Interviewer: The target is a DUF4864 domain-containing protein from Rhodospirillales: MVGVIQKQLDAFQGDRAAEAFGYASPGIQQMFGTPDNFLAMVRQGYAPVYRPRSVDFRELVTREGRIVQKVLFVGPDGVPVIAEYFMQRQPDGSWRIDGCRLDRSGDESA

The starting binder is a nanobody: QVQLVESGGGLVQAGGSLRLSCAASGSIRSIDFEGWYRQAPGKQRELVAAIMDFGATLYADSVKGRFTLSRDNAKNTVYLQMNSLKPEDTAVYYCNVYSGRSYWGQGTQVTVSS

Computed backbone of the complex, before any changes:
């Protein structure tokens, strides 16, 4: 799971939209439709994920029956934020990212 | 049991305006994002505009500068203001909410006459 997140972060560094999009779950892929739409949303709304100054993988938890990888980001503004990556196992056993919520208040410490 | 209620579609002349509304009943607790899609005859459904849980918006290139997405959190309603409409905007417009799964409205027809 950490490997999938790290590979997507690396793809963002190179603006490799198709590669980054490929790590998203089928549901997320259907929502955005194209890799370019997906990358555009990340660039516009997920600055700490798009261009992190630091990445610290935190605990893996289960929330509401979903597997969540917590990641501490420091983005371009130097402000730390916790991201919650909702992970989805595929039929072939591989993992995909089924969502990413940013925690602005830090109340997602559990 | 979440239901999405769409309104505001119709027939309009080119250059005109329409405002679509999507109200969610049953209050979805954790919305990852929500938005509008459209599907013209013989084409695949495409994303038109979306808003994320923290307020960021995304627009398809074909509608930038003409369409504006906004959200009324008190009413749990998302609006799509469509200005400078073109015949190419003719499609069925679908409201969508994603929260661990997709919830779709039934669609509303928008027809732009030349």

How does it sit on the target?

Designer: It has no reliably predicted position. All structures and binding effects here come from computer models of the interface, with nothing measured. Numbering runs sequentially along each chain, and each step is compared with the incumbent, the best design so far.

Interviewer: Assume Y98F is introduced in the binder's CDR3. Is binding predicted to drop?

Designer: Yes, it is. The substitution removes a hydroxyl, but neither version docks convincingly, so contacts can't explain the loss.

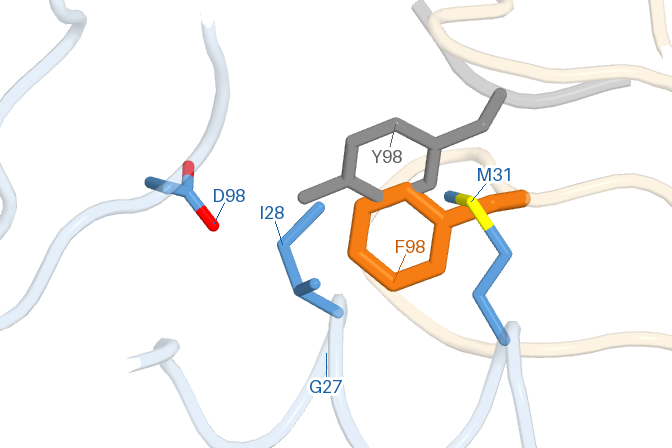
Y98F near target G27, I28, M31 and D98, with the old side chain gray, the new one orange and target residues blue. Throughout, dashed lines are the polar contacts of just the one model drawn; a bond that most other predictions lack is treated as absent in the text.

Interviewer: How does S30A, in CDR1, stack up against the incumbent?

Designer: Roughly level in predicted binding. The placement stays uncertain with serine or alanine.

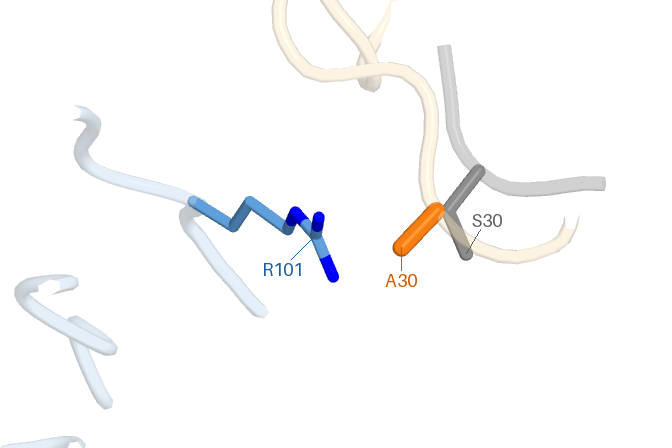
S30A near target R101.

Interviewer: Would I regret ordering L58G, in CDR2?

Designer: Not really; predicted binding is about unchanged. With the binder still unplaced, that says little about the leucine's role.

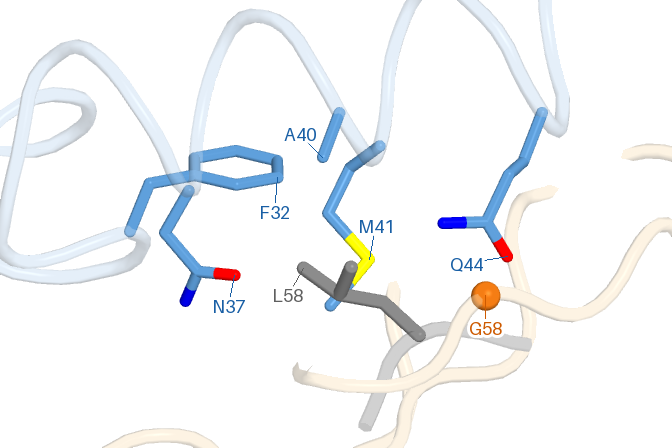
L58G near target F32, N37, A40, M41 and Q44.

Interviewer: Is it correct that D32L, in CDR1, outperforms the incumbent?

Designer: Yes, it's predicted to bind better and becomes the incumbent. The binder now has a defined position, with L32 against F86 on a target strand. That aromatic surface probably suits a hydrophobic leucine better than a charged aspartate.

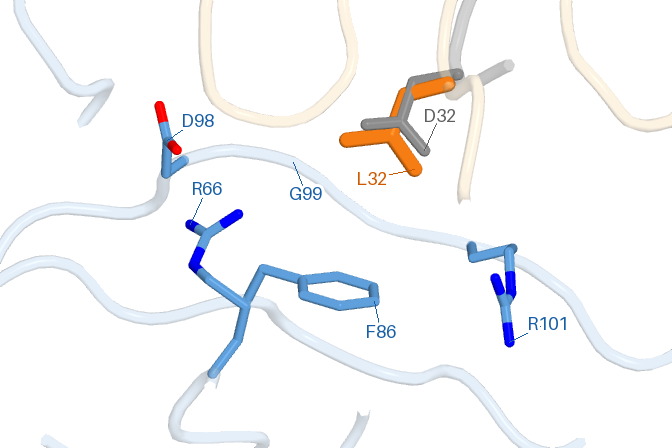
D32L near target R66, F86, G99 and R101.

Interviewer: Does Y98F strengthen this design's hold?

Designer: No, predicted binding weakens. The binder's Y98 lies against target G27, I28, M31 and D98, hydrogen-bonding to that aspartate. Phenylalanine cannot make the bond, and the placement becomes uncertain, suggesting the hydroxyl helps anchor this design.

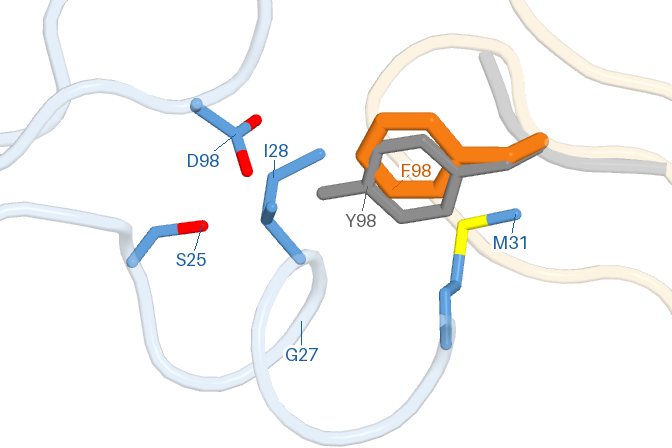
Y98F laid onto the earlier design's pose, near target G27, I28, M31 and D98.

Interviewer: Assume A56S goes into CDR2. Is binding predicted to drop?

Designer: No, it should stay level. Both residues only graze target G45, so the added hydroxyl seems to have little to work with.

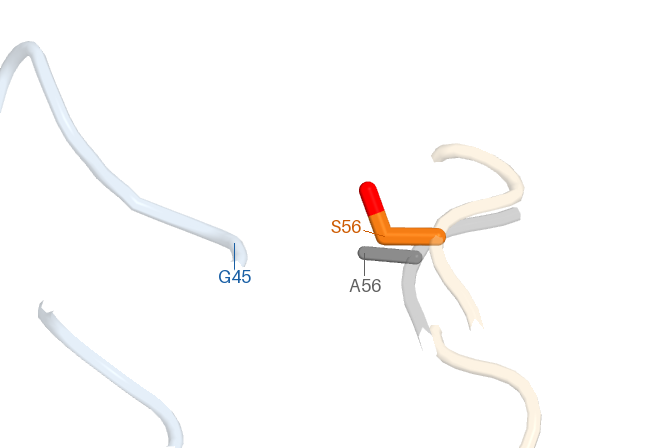
A56S near target G45.

Interviewer: How does S30R stack up?

Designer: About even, by prediction. Serine hydrogen-bonds to target E64. Arginine bonds to E64's backbone, rests against E64 and target R66, and uses its own backbone to bond to R66. However, it brings positive charge near R66, and the binder's F54 loses contact with target R104. The gains and costs may cancel.

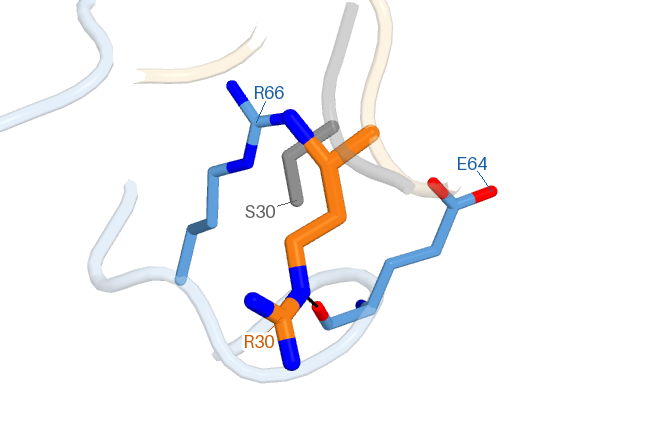
S30R near target E64 and R66, with the old binder laid onto the new pose.

Interviewer: Would I regret ordering Y98G?

Designer: Probably; predicted binding gets far worse. Glycine gives up both the ring's packing and the hydrogen bond to target D98, and the binder no longer settles. The loss exceeds phenylalanine's, so the ring itself appears to matter.

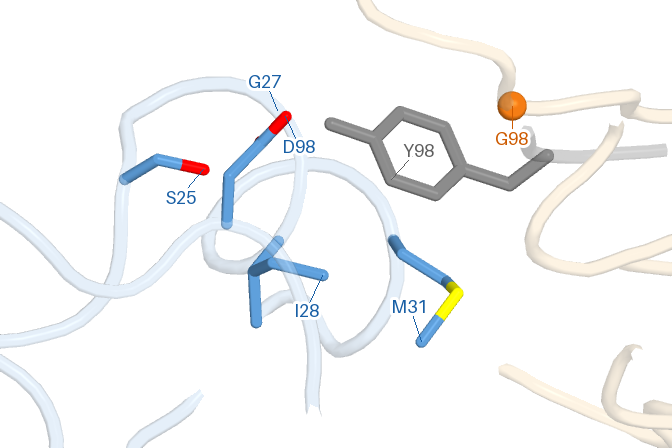
Y98G near target G27, I28, M31 and D98.

Interviewer: Is it fair to say T57E, in CDR2, beats the incumbent?

Designer: No, they're predicted to be on par. Threonine and glutamate each just brush target Q44, leaving the new charge with no evident partner.

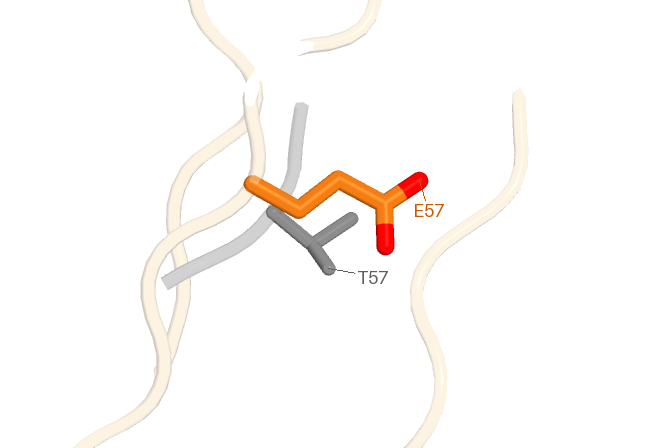
T57E, with no target residue close enough to be drawn.

Interviewer: Does S99R, in CDR3, tighten the binder's grip?

Designer: No, predicted binding stays roughly where it is. Serine has only marginal contact with target R66, while arginine forms a salt bridge with target E64. Exposed charge pairs often gain little over contact with water, which may apply here.

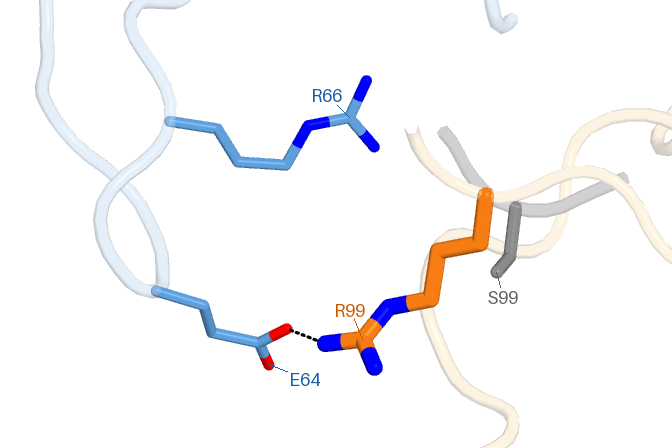
S99R near target E64 and R66.

Interviewer: Suppose we make F54E in CDR2. Is binding predicted to fall?

Designer: No, it's expected to hold steady. Phenylalanine touches target Y46 and R104, whereas glutamate touches L102 and R104. The aromatic ring looks dispensable.

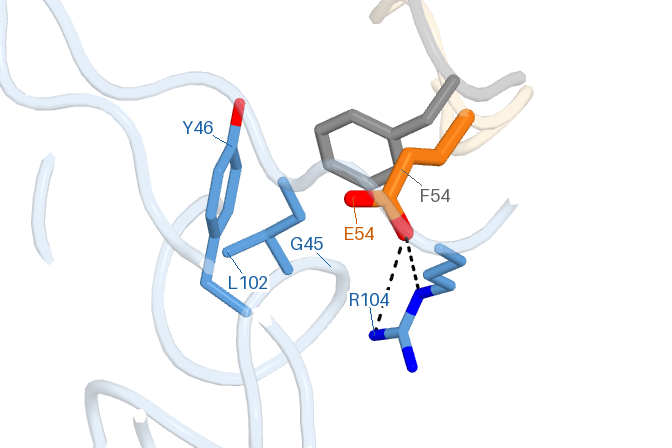
F54E near target Y46, L102 and R104.

Interviewer: How does M52D, also in CDR2, compare?

Designer: Roughly level in the predictions. Methionine leans on target M41. Aspartate trades that for packing and a hydrogen bond with target Y46, while the binder's L58 picks up target N37. The cost of partly burying a charge may offset those gains.

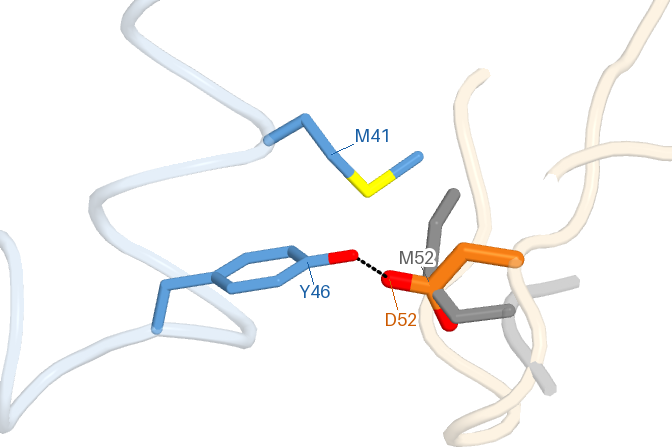
M52D near target M41 and Y46.

Interviewer: Would I regret ordering M52N?

Designer: No, predicted binding improves greatly, and this is the new incumbent. Asparagine keeps methionine's contact with target M41 and adds Y46. The binder's F33 now packs against both, and L58 reaches target N37. My inference is that a compact, neutral side chain lets the neighbouring ring settle in without aspartate's charge penalty.

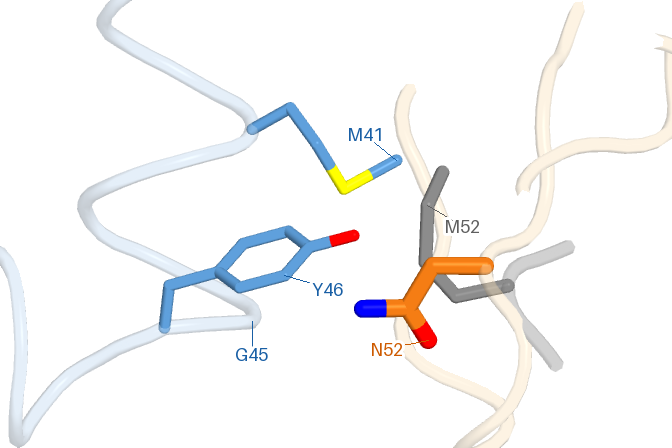
M52N near target M41, G45 and Y46.

Interviewer: Is it correct that L32A outperforms that design?

Designer: No, it's predicted to underperform. Leucine packs against target F86 and G99, while alanine only skims target Y46 and G99. New hydrogen bonds, from binder D53 to target L102's backbone and from binder S99 to target R66, don't compensate. This site seems to need hydrophobic bulk.

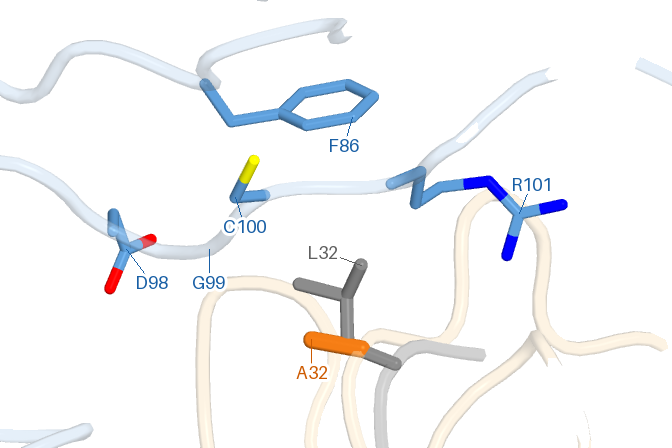
L32A near target F86, G99 and R101.

Interviewer: With N52 in place, does Y98F strengthen binding?

Designer: No, predicted binding stays about the same. The hydrogen bond to target D98 goes, but the ring keeps its packing partners, and the binder's L47 gains contact with target N37. Perhaps the improved interface no longer depends on the hydroxyl.

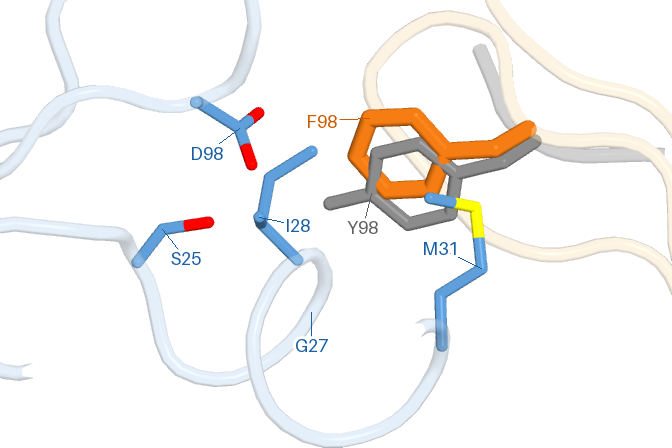
Y98F near target G27, I28, M31 and D98.

Interviewer: Assume F54G is introduced. Is binding predicted to drop?

Designer: No, it's predicted to rise, and this variant becomes the incumbent. Phenylalanine rests on target R104, while glycine makes no lasting contact, so contacts don't explain the gain. Since glutamate was neutral in an earlier design, glycine's backbone freedom or lack of bulk may be what helps.

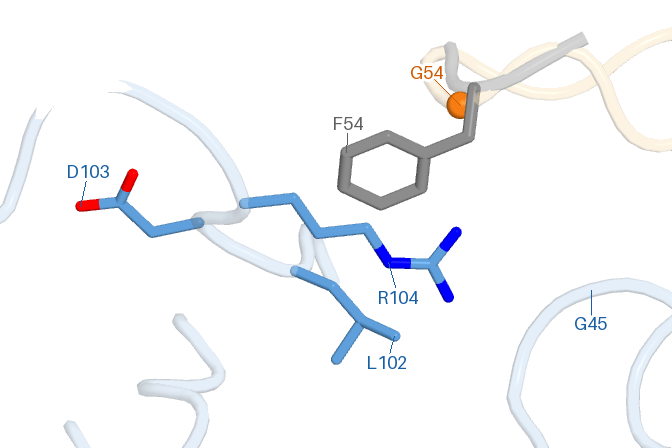
F54G near target G45, L102, D103 and R104.

Interviewer: How does Y98F stack up on this background?

Designer: Roughly level in modelled binding. The ring stays on target G27, I28 and M31 but loses its packing and hydrogen bond with target D98, and binder R29 leaves target E64. The remaining packing apparently suffices.

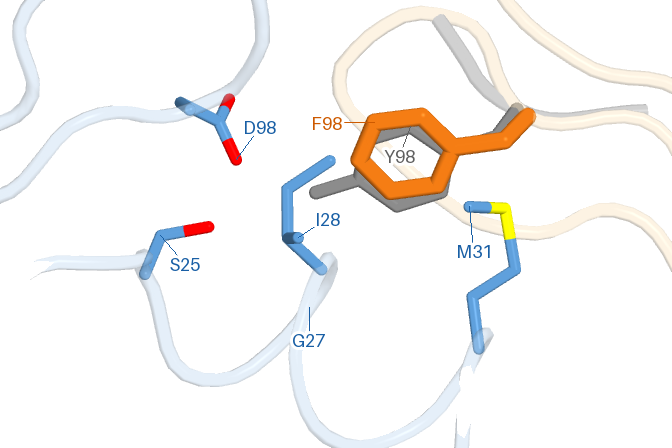
Y98F near target G27, I28, M31 and D98.

Interviewer: Would I regret ordering G100A, in CDR3?

Designer: Not really; binding is expected to be much the same. Glycine sits at the fringe of target R66 and D98. Alanine's methyl packs on R66, probably too small an addition to matter.

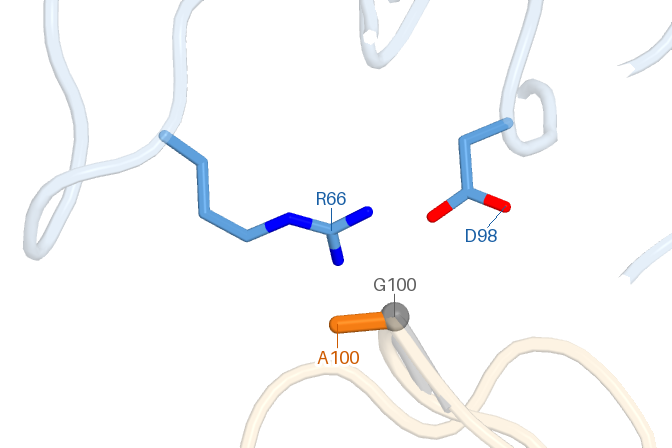
G100A near target R66 and D98.

Interviewer: Is it fair to say L58M beats the incumbent?

Designer: No, predicted performance is on par. Leucine contacts target F32, N37 and M41, and methionine swaps F32 for A40. Either hydrophobic side chain seems to fit against this helical surface.

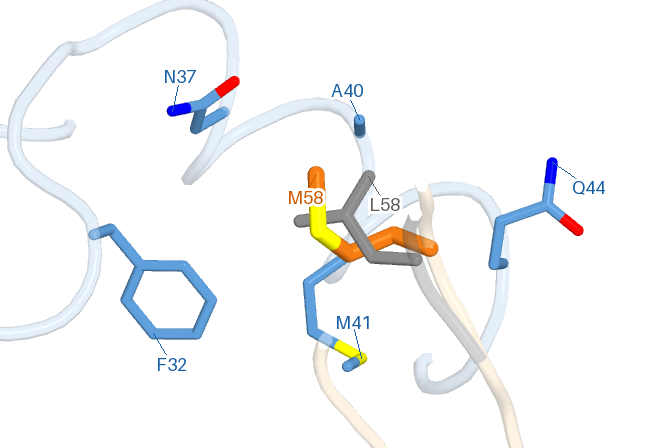
L58M near target F32, N37, A40 and M41.

Interviewer: Which design comes out best overall?

Designer: The one carrying D32L, M52N and F54G. It's predicted to bind far better than the start, with a confidently modelled interface: QVQLVESGGGLVQAGGSLRLSCAASGSIRSILFEGWYRQAPGKQRELVAAINDGGATLYADSVKGRFTLSRDNAKNTVYLQMNSLKPEDTAVYYCNVYSGRSYWGQGTQVTVSS

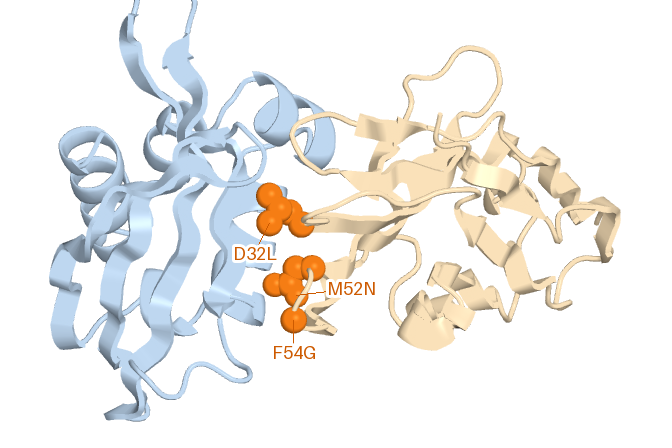
The final complex, with the target pale blue, the binder pale orange and side chains that differ from the start as orange spheres.

Interviewer: So what does this target want from a binder?

Designer: The predictions favor a largely hydrophobic centre. The binder's L32 covers target F86, G99 and R101, while F33 lies against target I28, M31, F32, M41 and Y46. Position 98 needs an aromatic ring on target G27, I28 and M31. Tyrosine is the safer choice, since its bond to target D98 seems to matter when the interface is weaker. Leucine or methionine serves at 58.

They also favor compact, neutral asparagine at binder position 52, which in the final model packs on target M41 and Y46 and hydrogen-bonds to Y46, and glycine at 54. Other support comes from binder R29 and S30 at target E64, I31's backbone bond and D53's salt bridge to target R101, and framework Y37's packing and hydrogen bond with target M31, though these contacts aren't individually shown to be essential.

Avoid aspartate or alanine at binder position 32, and avoid removing the ring at 98. The charges introduced at 30, 52, 54, 57 and 99 bring no predicted gain, even where a salt bridge forms.